Q: What is the target, and where does the binder sit on it?

A: It is a UrcA family protein from Lichenibacterium ramalinae. The binder, a helical miniprotein of 88 residues, lies across a largely hydrophobic helical surface and also meets the target's N-terminal loop. All structures and binding changes here are computed predictions, with no measurement to confirm them.

Q: The target sequence is: MALAAAPVAVQPANATPALSANDRRLVDLADAYEALDRRCNEHTAAHRYDHTSETDDEFDVLTTGFGPLEEECAVTPADSLVGVIAKARLCLSPTARGCADNEHAFSIADDLCRLQAMGGLHV

The starting binder is: MNRKFKASLEVLRKMAEQGADSEEVGEAIVYLYRLFLKLGGTKEEFFSIAGEVYGLSPEEYARAMLEEFPDLLTEEEKEAFREYIEEQ

A model of the two together, with the target as the first chain:
């Protein structure tokens, strides 16, 4: 058995603490990345057979939005598993760019190790 | 890369033991798997690393993921896991 957690347990969590500012931001970044991805896909579909310098410029402007989201994600520490999952959502987007800064966007392992070292109780 | 992923899985195992939400833990495991592949790892390497964390063989670990997280895996992922298991 790889995981011993009982699937029938109602969440044993102690409640519903509000997300930390970092975790809220990470969720917002992942949502924004996915929304930008959808806009890019819609643009491509709308102009599949209609490439002009204007439509190409519009697409280029859209794609400039991914880098800042990736950069902020990489430097925003996750304070809980919710933030870790949000960071992973962004990093796994099919459009996520394979630039040199992707290692910074993939800081999930560093966040988990930091959370463990801090005892996992701080948020 | 492998040491970071192993450490991450060890943290997730401890969180599950401490009562973390099983769906969140499972989701995190599946995302780590996908990220491992995106960064150039293989599913066989992931199953070996994760198996070490849980004291399972790679085959046993792959089977456990199929059994515990079927709704979190895509049909393509489930098929790849089944093929791996059958080849063992």
């Amino acid at each position: 058995m790889a995981l011993a957690a009982a699937p029938v347990a109602v969440q044993p969590a102690n409640a519903t603490p509000a997300l930390s500012a970092n975790d809220r931001r990470l969720v917002d970044l992942a949502d924004a990345y996915e929304a930008l991805d959808r806009r890019c896909n819609e643009h491509t579909a709308a102009h599949r057979y209609d490439h002009t310098s204007e439509t190409d410029d519009e697409f280029d402007v859209l794609t400039t939005g991914f880098g800042p989201l990736e950069e902020e994600c990489a430097v925003t520490p996750a304070d809980s598993l919710v933030g870790v999952i949000a960071k992973a959502r962004l990093c796994l987007s099919p459009t996520a760019r394979g630039c040199a800064d992707n290692e910074h966007a993939f800081s999930i392992a560093d966040d988990l190790c930091r959370l463990q070292a801090m005892g996992g109780l701080h948020v | 890369m492998n040491r970071k992923f192993k450490a991450s899985l060890e943290v997730l195992r401890k969180m599950a033991e401490q009562g973390a939400d099983s769906e969140e833990v499972g989701e995190a495991i599946v995302y780590l798997y996908r990220l491992f592949l995106k960064l150039g790892g293989t599913k066989e390497e992931f199953f070996s690393i994760a198996g070490e964390v849980y004291g399972l063989s790679p085959e046993e670990y792959a089977r456990a993921m199929l059994e515990e997280f079927p709704d979190l895996l895509t049909e393509e992922e489930k098929e790849a896991f089944r093929e791996y298991i059958e080849e063992q």

Substitutions are always in the binder. Its E24, in helix 2, rests against target L81 and I85. What does E24D do?

A: Predicted binding stays about the same. The shorter aspartate keeps L81 but loses I85, a contact that apparently adds little when glutamate makes it. The starting design remains the current lead.

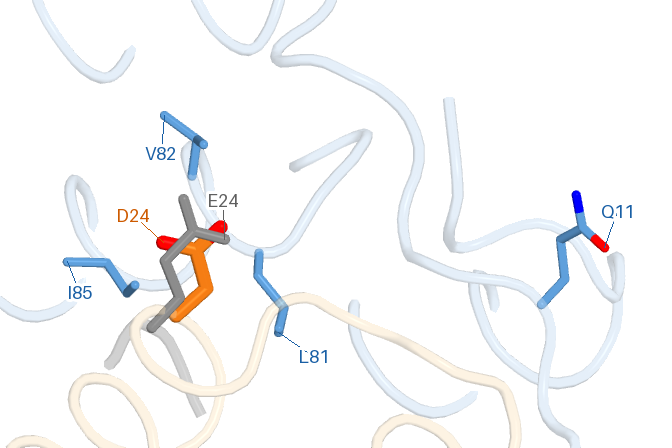
E24D beside target L81, V82 and I85, with the old side chain gray, the new one orange and target residues blue. Only one of the repeated predictions is pictured each time, with dashes for its possible hydrogen bonds; the text counts only contacts that most of the models share.

Q: Binder L35, in helix 2, touches target L92, while E68, in helix 4, contacts target L3 and hydrogen-bonds to its backbone. What about L35I with E68F?

A: The pair is expected to make little difference and is not kept. The binder shifts: I35 meets target A88, C91 and L92, while binder F68, Y54 and F69 lose hold of L3. Gains on the helical surface may offset losses at the loop.

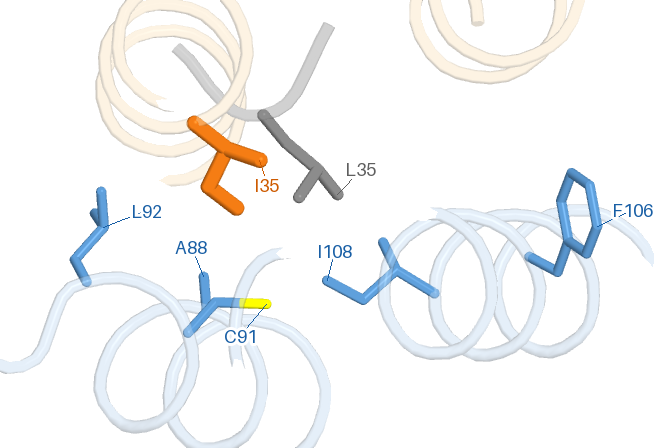
L35I among target A88, C91, L92, F106 and I108.

Q: S22, early in binder helix 2, has no lasting contact with the target. How does S22P fare?

A: It is predicted to strengthen binding, and this mutant becomes the current lead. The proline ring meets target A4 in the N-terminal loop. That nonpolar contact may explain the gain, and proline's restricted backbone could also steady the start of the helix.

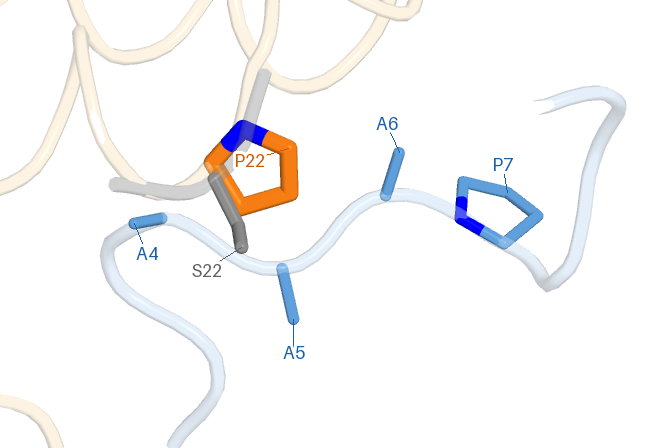
S22P beside target A4, A5, A6 and P7.

Q: In the current lead, K4 of helix 1 touches target F106 and forms a salt bridge with D110. What happens with K4R?

A: Expected binding hardly moves, so lysine stays. Arginine only grazes target A109, without the salt bridge, and binder K14 loses target Q116. This suggests that the bridge itself is dispensable, at least while the side chain remains positive.

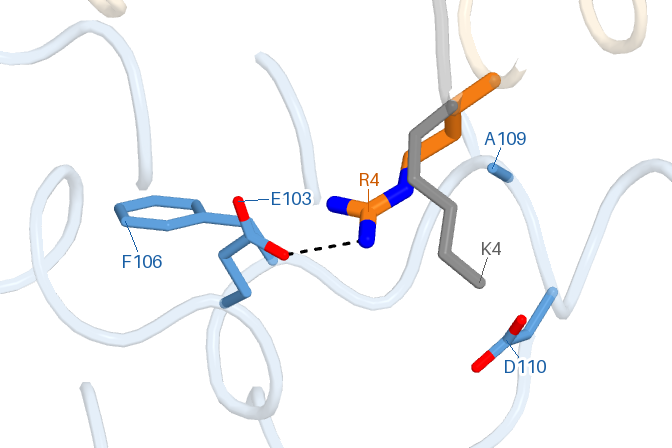
K4R near target E103, F106, A109 and D110.

Q: And A64V, where the alanine in binder helix 4 lies against target L3?

A: The mutant is a comparable predicted binder and is set aside. Valine touches the same leucine, so its extra carbons seem to find nothing more to grip.

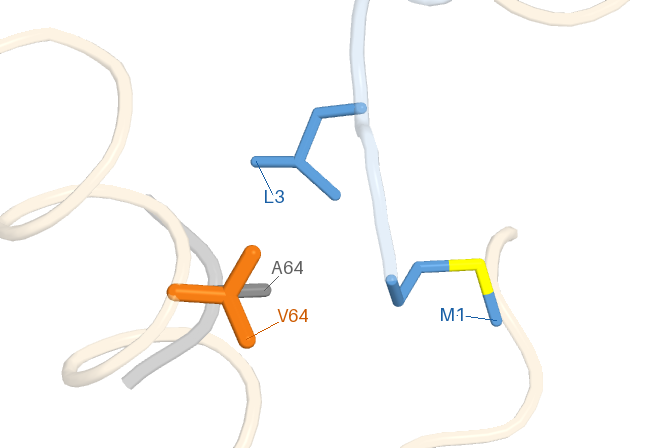
A64V with target M1 and L3.

Q: In binder helix 2, V25 contacts target A4 and I29 brushes target L3. What comes of V25E plus I29Y?

A: Together they are expected to hurt badly, and both are dropped. The binder can no longer be placed reliably on the target. A charge in a nonpolar contact could be responsible, as could crowding by the tyrosine ring, but the effects cannot be separated.

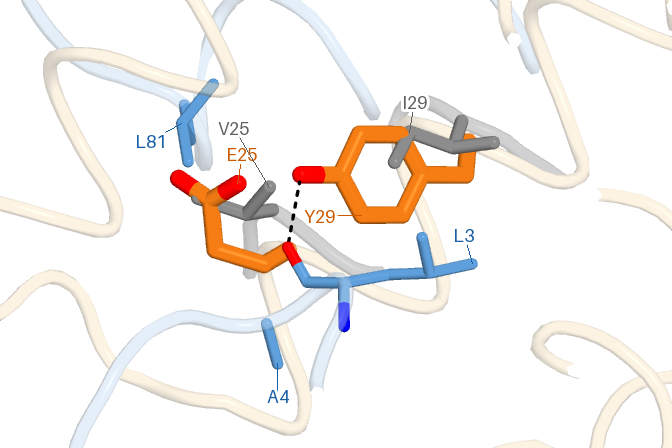
V25E and I29Y with target L3, A4 and L81.

Q: Q18, in binder helix 1, only just reaches target Q116. Does Q18N matter?

A: Hardly at all for predicted binding, so the current lead stands. The shorter amide has no persistent partner, and binder K14 also loses Q116. Those contacts appear to contribute little.

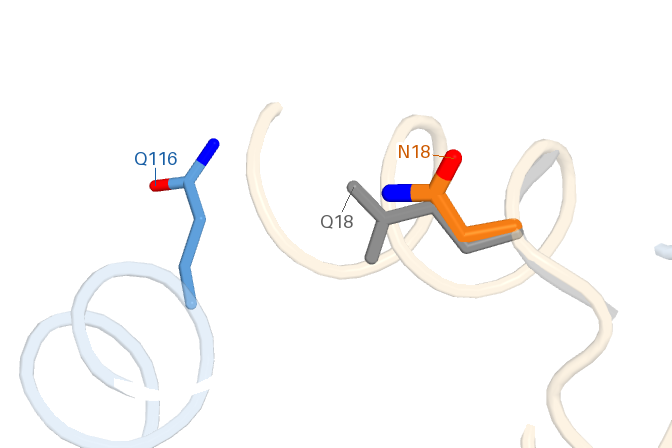
Q18N near target Q116.

Q: Back at binder K4, with its contact to target F106 and salt bridge to D110, what does K4E do?

A: It is predicted to weaken binding and is rejected. Glutamate still touches F106 but forms no bridge, and new contacts from binder K38 and L39 to target A100 and D101 do not compensate. Since arginine loses the bridge without penalty, the likelier cause is repulsion between glutamate and D110.

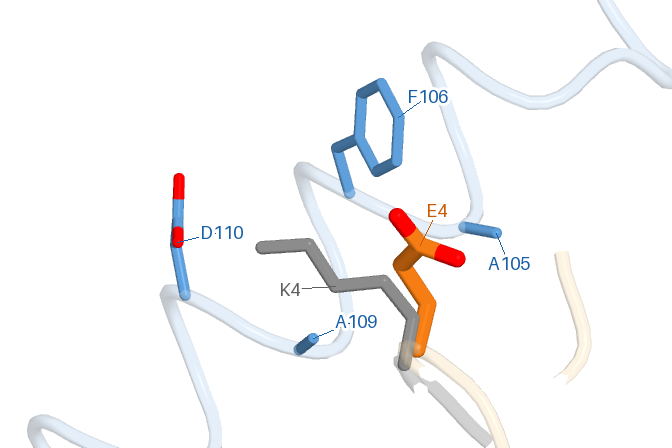
K4E with target A105, F106, A109 and D110.

Q: In the current lead, L35 sits against target A105. What is the prediction for L35Q?

A: This mutant is a far poorer predicted binder, with no dependable bound arrangement, so leucine stays. Isoleucine is tolerated here, at least alongside E68F, which points to polarity as the problem. Burying an amide among hydrophobic residues costs it hydrogen bonds with water that may go unreplaced.

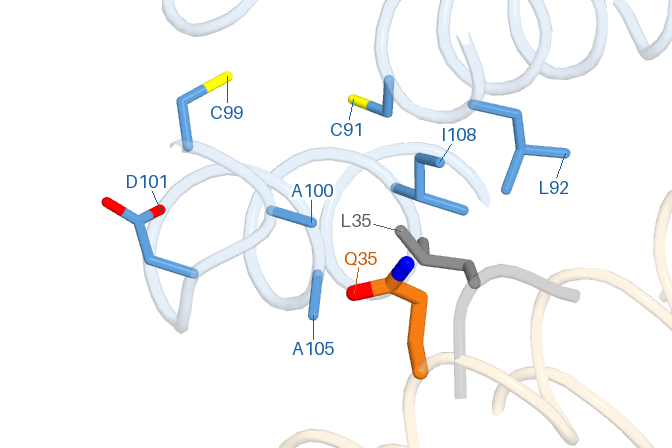
L35Q amid target C91, L92, A100, A105 and I108.

Q: Binder A20, in a loop, has no regular target partner, and E24 now touches only target L81. How about A20S with E24L?

A: The combination is expected to help, and both substitutions enter the current lead. L24 spans target L81, V82 and I85, while binder K38 and L39 gain target A100 and D101. S20 still has no partner. Matching leucine to a hydrophobic patch is a plausible explanation, although neither substitution is tested alone.

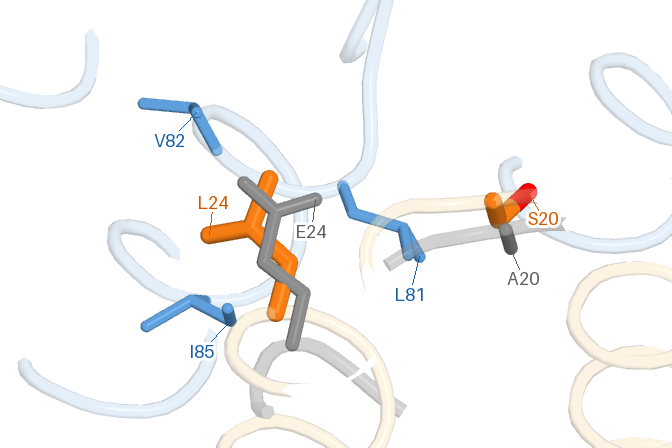
E24L and A20S with target L81, V82 and I85.

Q: Y31, in binder helix 2, lies across target I85, A88, R89 and L92, and binder K4 still engages F106 and D110. What if K4L and Y31E come together?

A: Predicted binding weakens sharply, leaving no trustworthy placement, and neither is kept. Trading a broad aromatic ring for a carboxylate probably strips cover from a mostly nonpolar surface. Removing the positive charge near target D110 may contribute too.

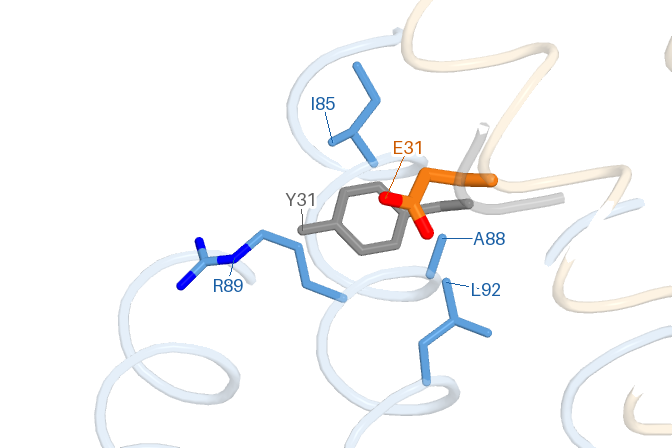
Y31E facing target I85, A88, R89 and L92.

Q: L12, in binder helix 1, contacts target L112, and binder L35 now touches target L92 and A105. What do L12Y and L35F do as a pair?

A: They make a much poorer predicted binder and are discarded. The bound structure is too uncertain to read contacts from. Rigid rings may not fit where the leucines do, though either substitution could account for the loss.

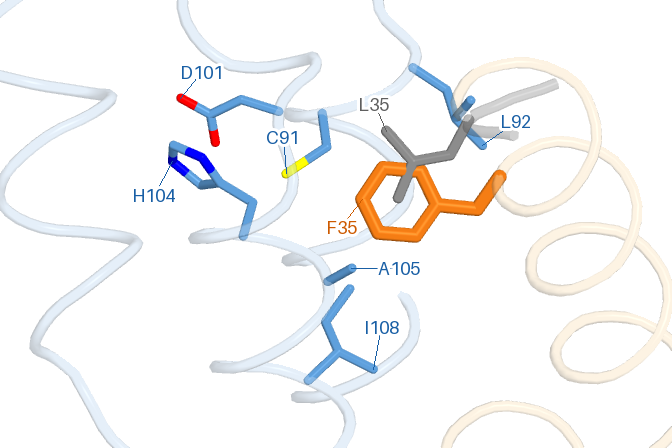
L35F among target C91, L92, H104, A105 and I108.

Q: What does K4R do in this newer lead, where lysine again meets target F106 and D110?

A: It is expected neither to help nor to hurt, and lysine is retained. This time arginine preserves both the F106 contact and the salt bridge, while binder L12 loses target L112. Either positive side chain seems acceptable.

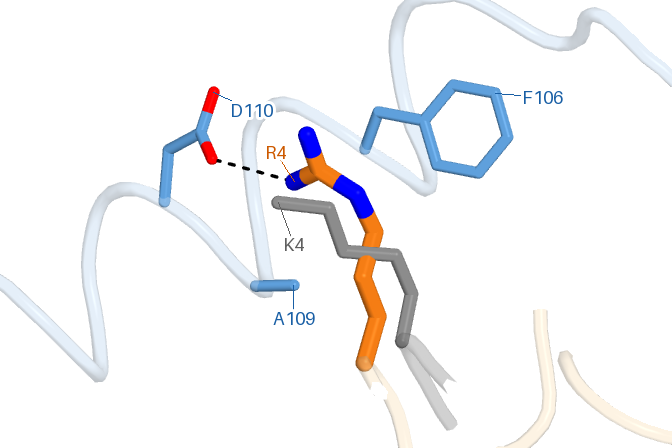
K4R beside target F106, A109 and D110.

Q: Binder Q18 has no consistent target contact in the current lead. What about Q18Y?

A: It is predicted to weaken binding greatly, so glutamine stays. Tyrosine has no consistent partner either, and the contacts do not explain the loss.

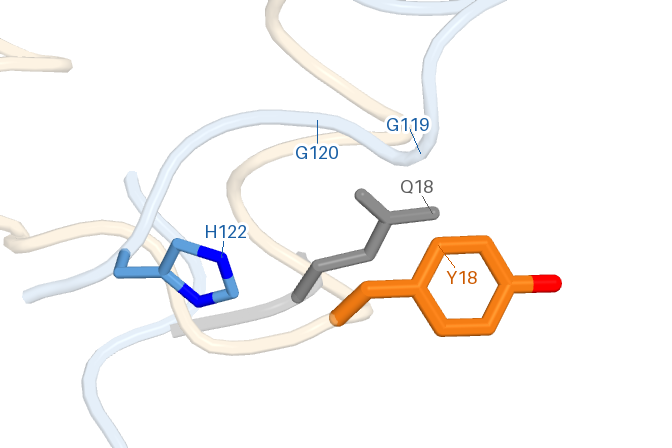
Q18Y near target G119, G120 and H122.

Q: S8, in binder helix 1, lightly brushes target A109 and L112. How does S8Y turn out?

A: It is expected to hurt severely and is not adopted. Tyrosine makes fuller contact with both residues, and binder L12 gains target L81. However, binder K4 loses F106 and its bridge to D110, and binder F5 loses target A105. The ring may act as a wedge that lifts the start of helix 1 away.

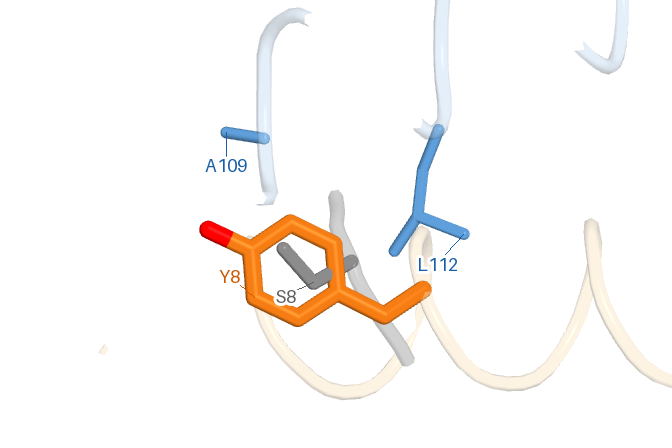
S8Y with target A109 and L112.

Q: On the same helix, V11 touches target L112, C113 and Q116. What follows from V11A?

A: The mutant is a better predicted binder and becomes the current lead. Alanine keeps the same partners, and binder M15 gains target L115 and Q116. A smaller side chain probably lets the helices settle closer, bringing the methionine within reach.

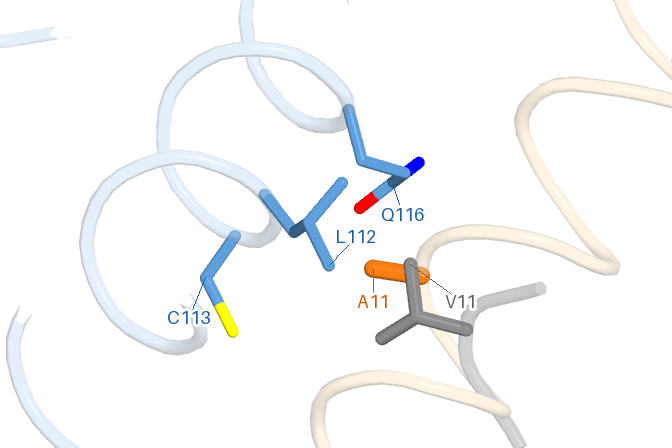
V11A facing target L112, C113 and Q116.

Q: L32, in binder helix 2, makes glancing contact with target I108 and L112. And L32F?

A: That substitution is expected to hurt, so leucine remains. Phenylalanine engages target V84, I108 and L112, and binder A28 gains target I85, but binder F5 loses A105 and binder M15 loses L115. The added bulk may improve local packing at the expense of how helix 1 sits.

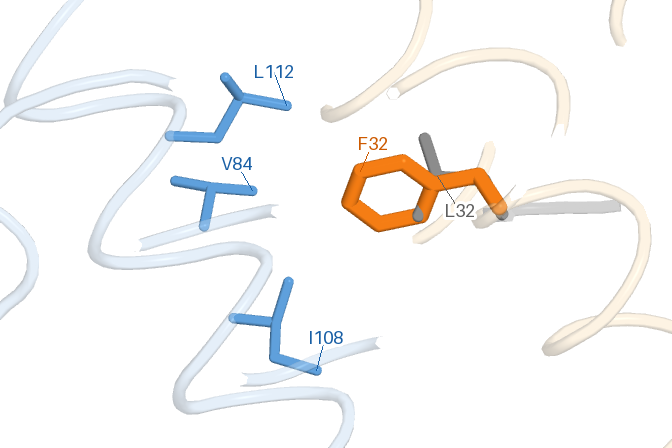
L32F with target V84, I108 and L112.

Q: L56, in a binder loop, skims target L3. What is expected of L56Y?

A: There is no appreciable change in predicted binding, and the current lead stands. Tyrosine rests more fully against L3, but extra contact with that residue seems to bring little.

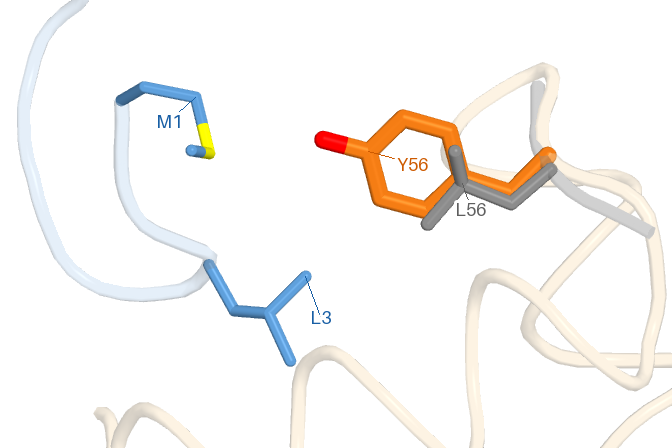
L56Y beside target M1 and L3.

Q: Y61, in binder helix 4, also contacts target L3. What does Y61H do?

A: Predicted binding is about level, and tyrosine stays. Histidine maintains the L3 contact, so a smaller ring appears sufficient.

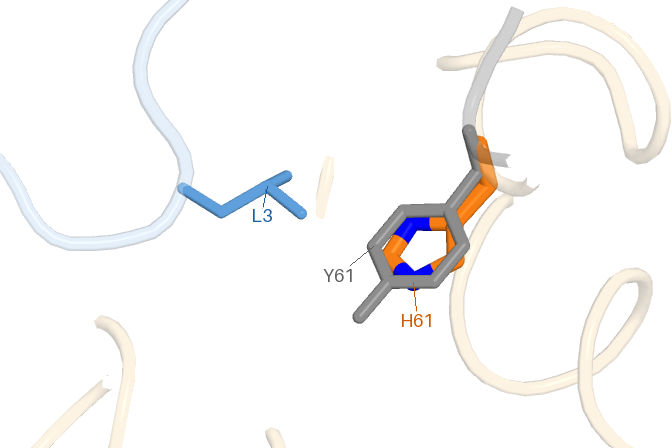
Y61H next to target L3.

Q: Which design comes out best overall?

A: The one carrying V11A, A20S, S22P and E24L. It is a far better predicted binder than the start, and its interface is modelled with confidence. Its sequence is: MNRKFKASLEALRKMAEQGSDPELVGEAIVYLYRLFLKLGGTKEEFFSIAGEVYGLSPEEYARAMLEEFPDLLTEEEKEAFREYIEEQ

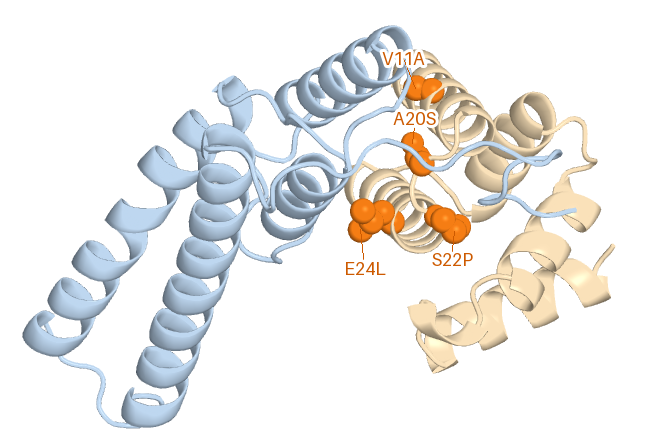
The whole final complex, with the target pale blue, the binder pale orange and the side chains that differ from the start as orange spheres.

Q: So what does this target want from a binder?

A: The predictions favor hydrophobic cover of its helical surface by binder helices 1 and 2. On helix 2, that means leucine at 24 against target L81, V82 and I85, and the tyrosine at 31 across target I85, A88, R89 and L92, although the support for both comes from paired substitutions. Aliphatic side chains suit positions 32 and 35. Further along, binder K38 hydrogen-bonds to the backbone of target C91 and S93 in the final model.

On helix 1, they favor small residues at 8 and 11, facing the target helix around L112, with binder M15 reaching target L81, L115 and Q116. Lysine or arginine suits position 4, near target D110.

At the target's N-terminal loop, proline at binder position 22 is favored beside A4, which binder V25 also touches. Binder Y54, Y61, A64, E68 and F69 surround target L3, where larger residues at 56 or 64 bring no predicted gain.

The predictions argue against a negative charge at 4, a polar amide at 35, and large aromatic rings at 8, 18 or 32. Less certainly, since they come in pairs, acids at 25 or 31 and rings at 12, 29 or 35 are also worth avoiding. Extra contact at one position is a poor trade when it appears to unseat the rest of a helix.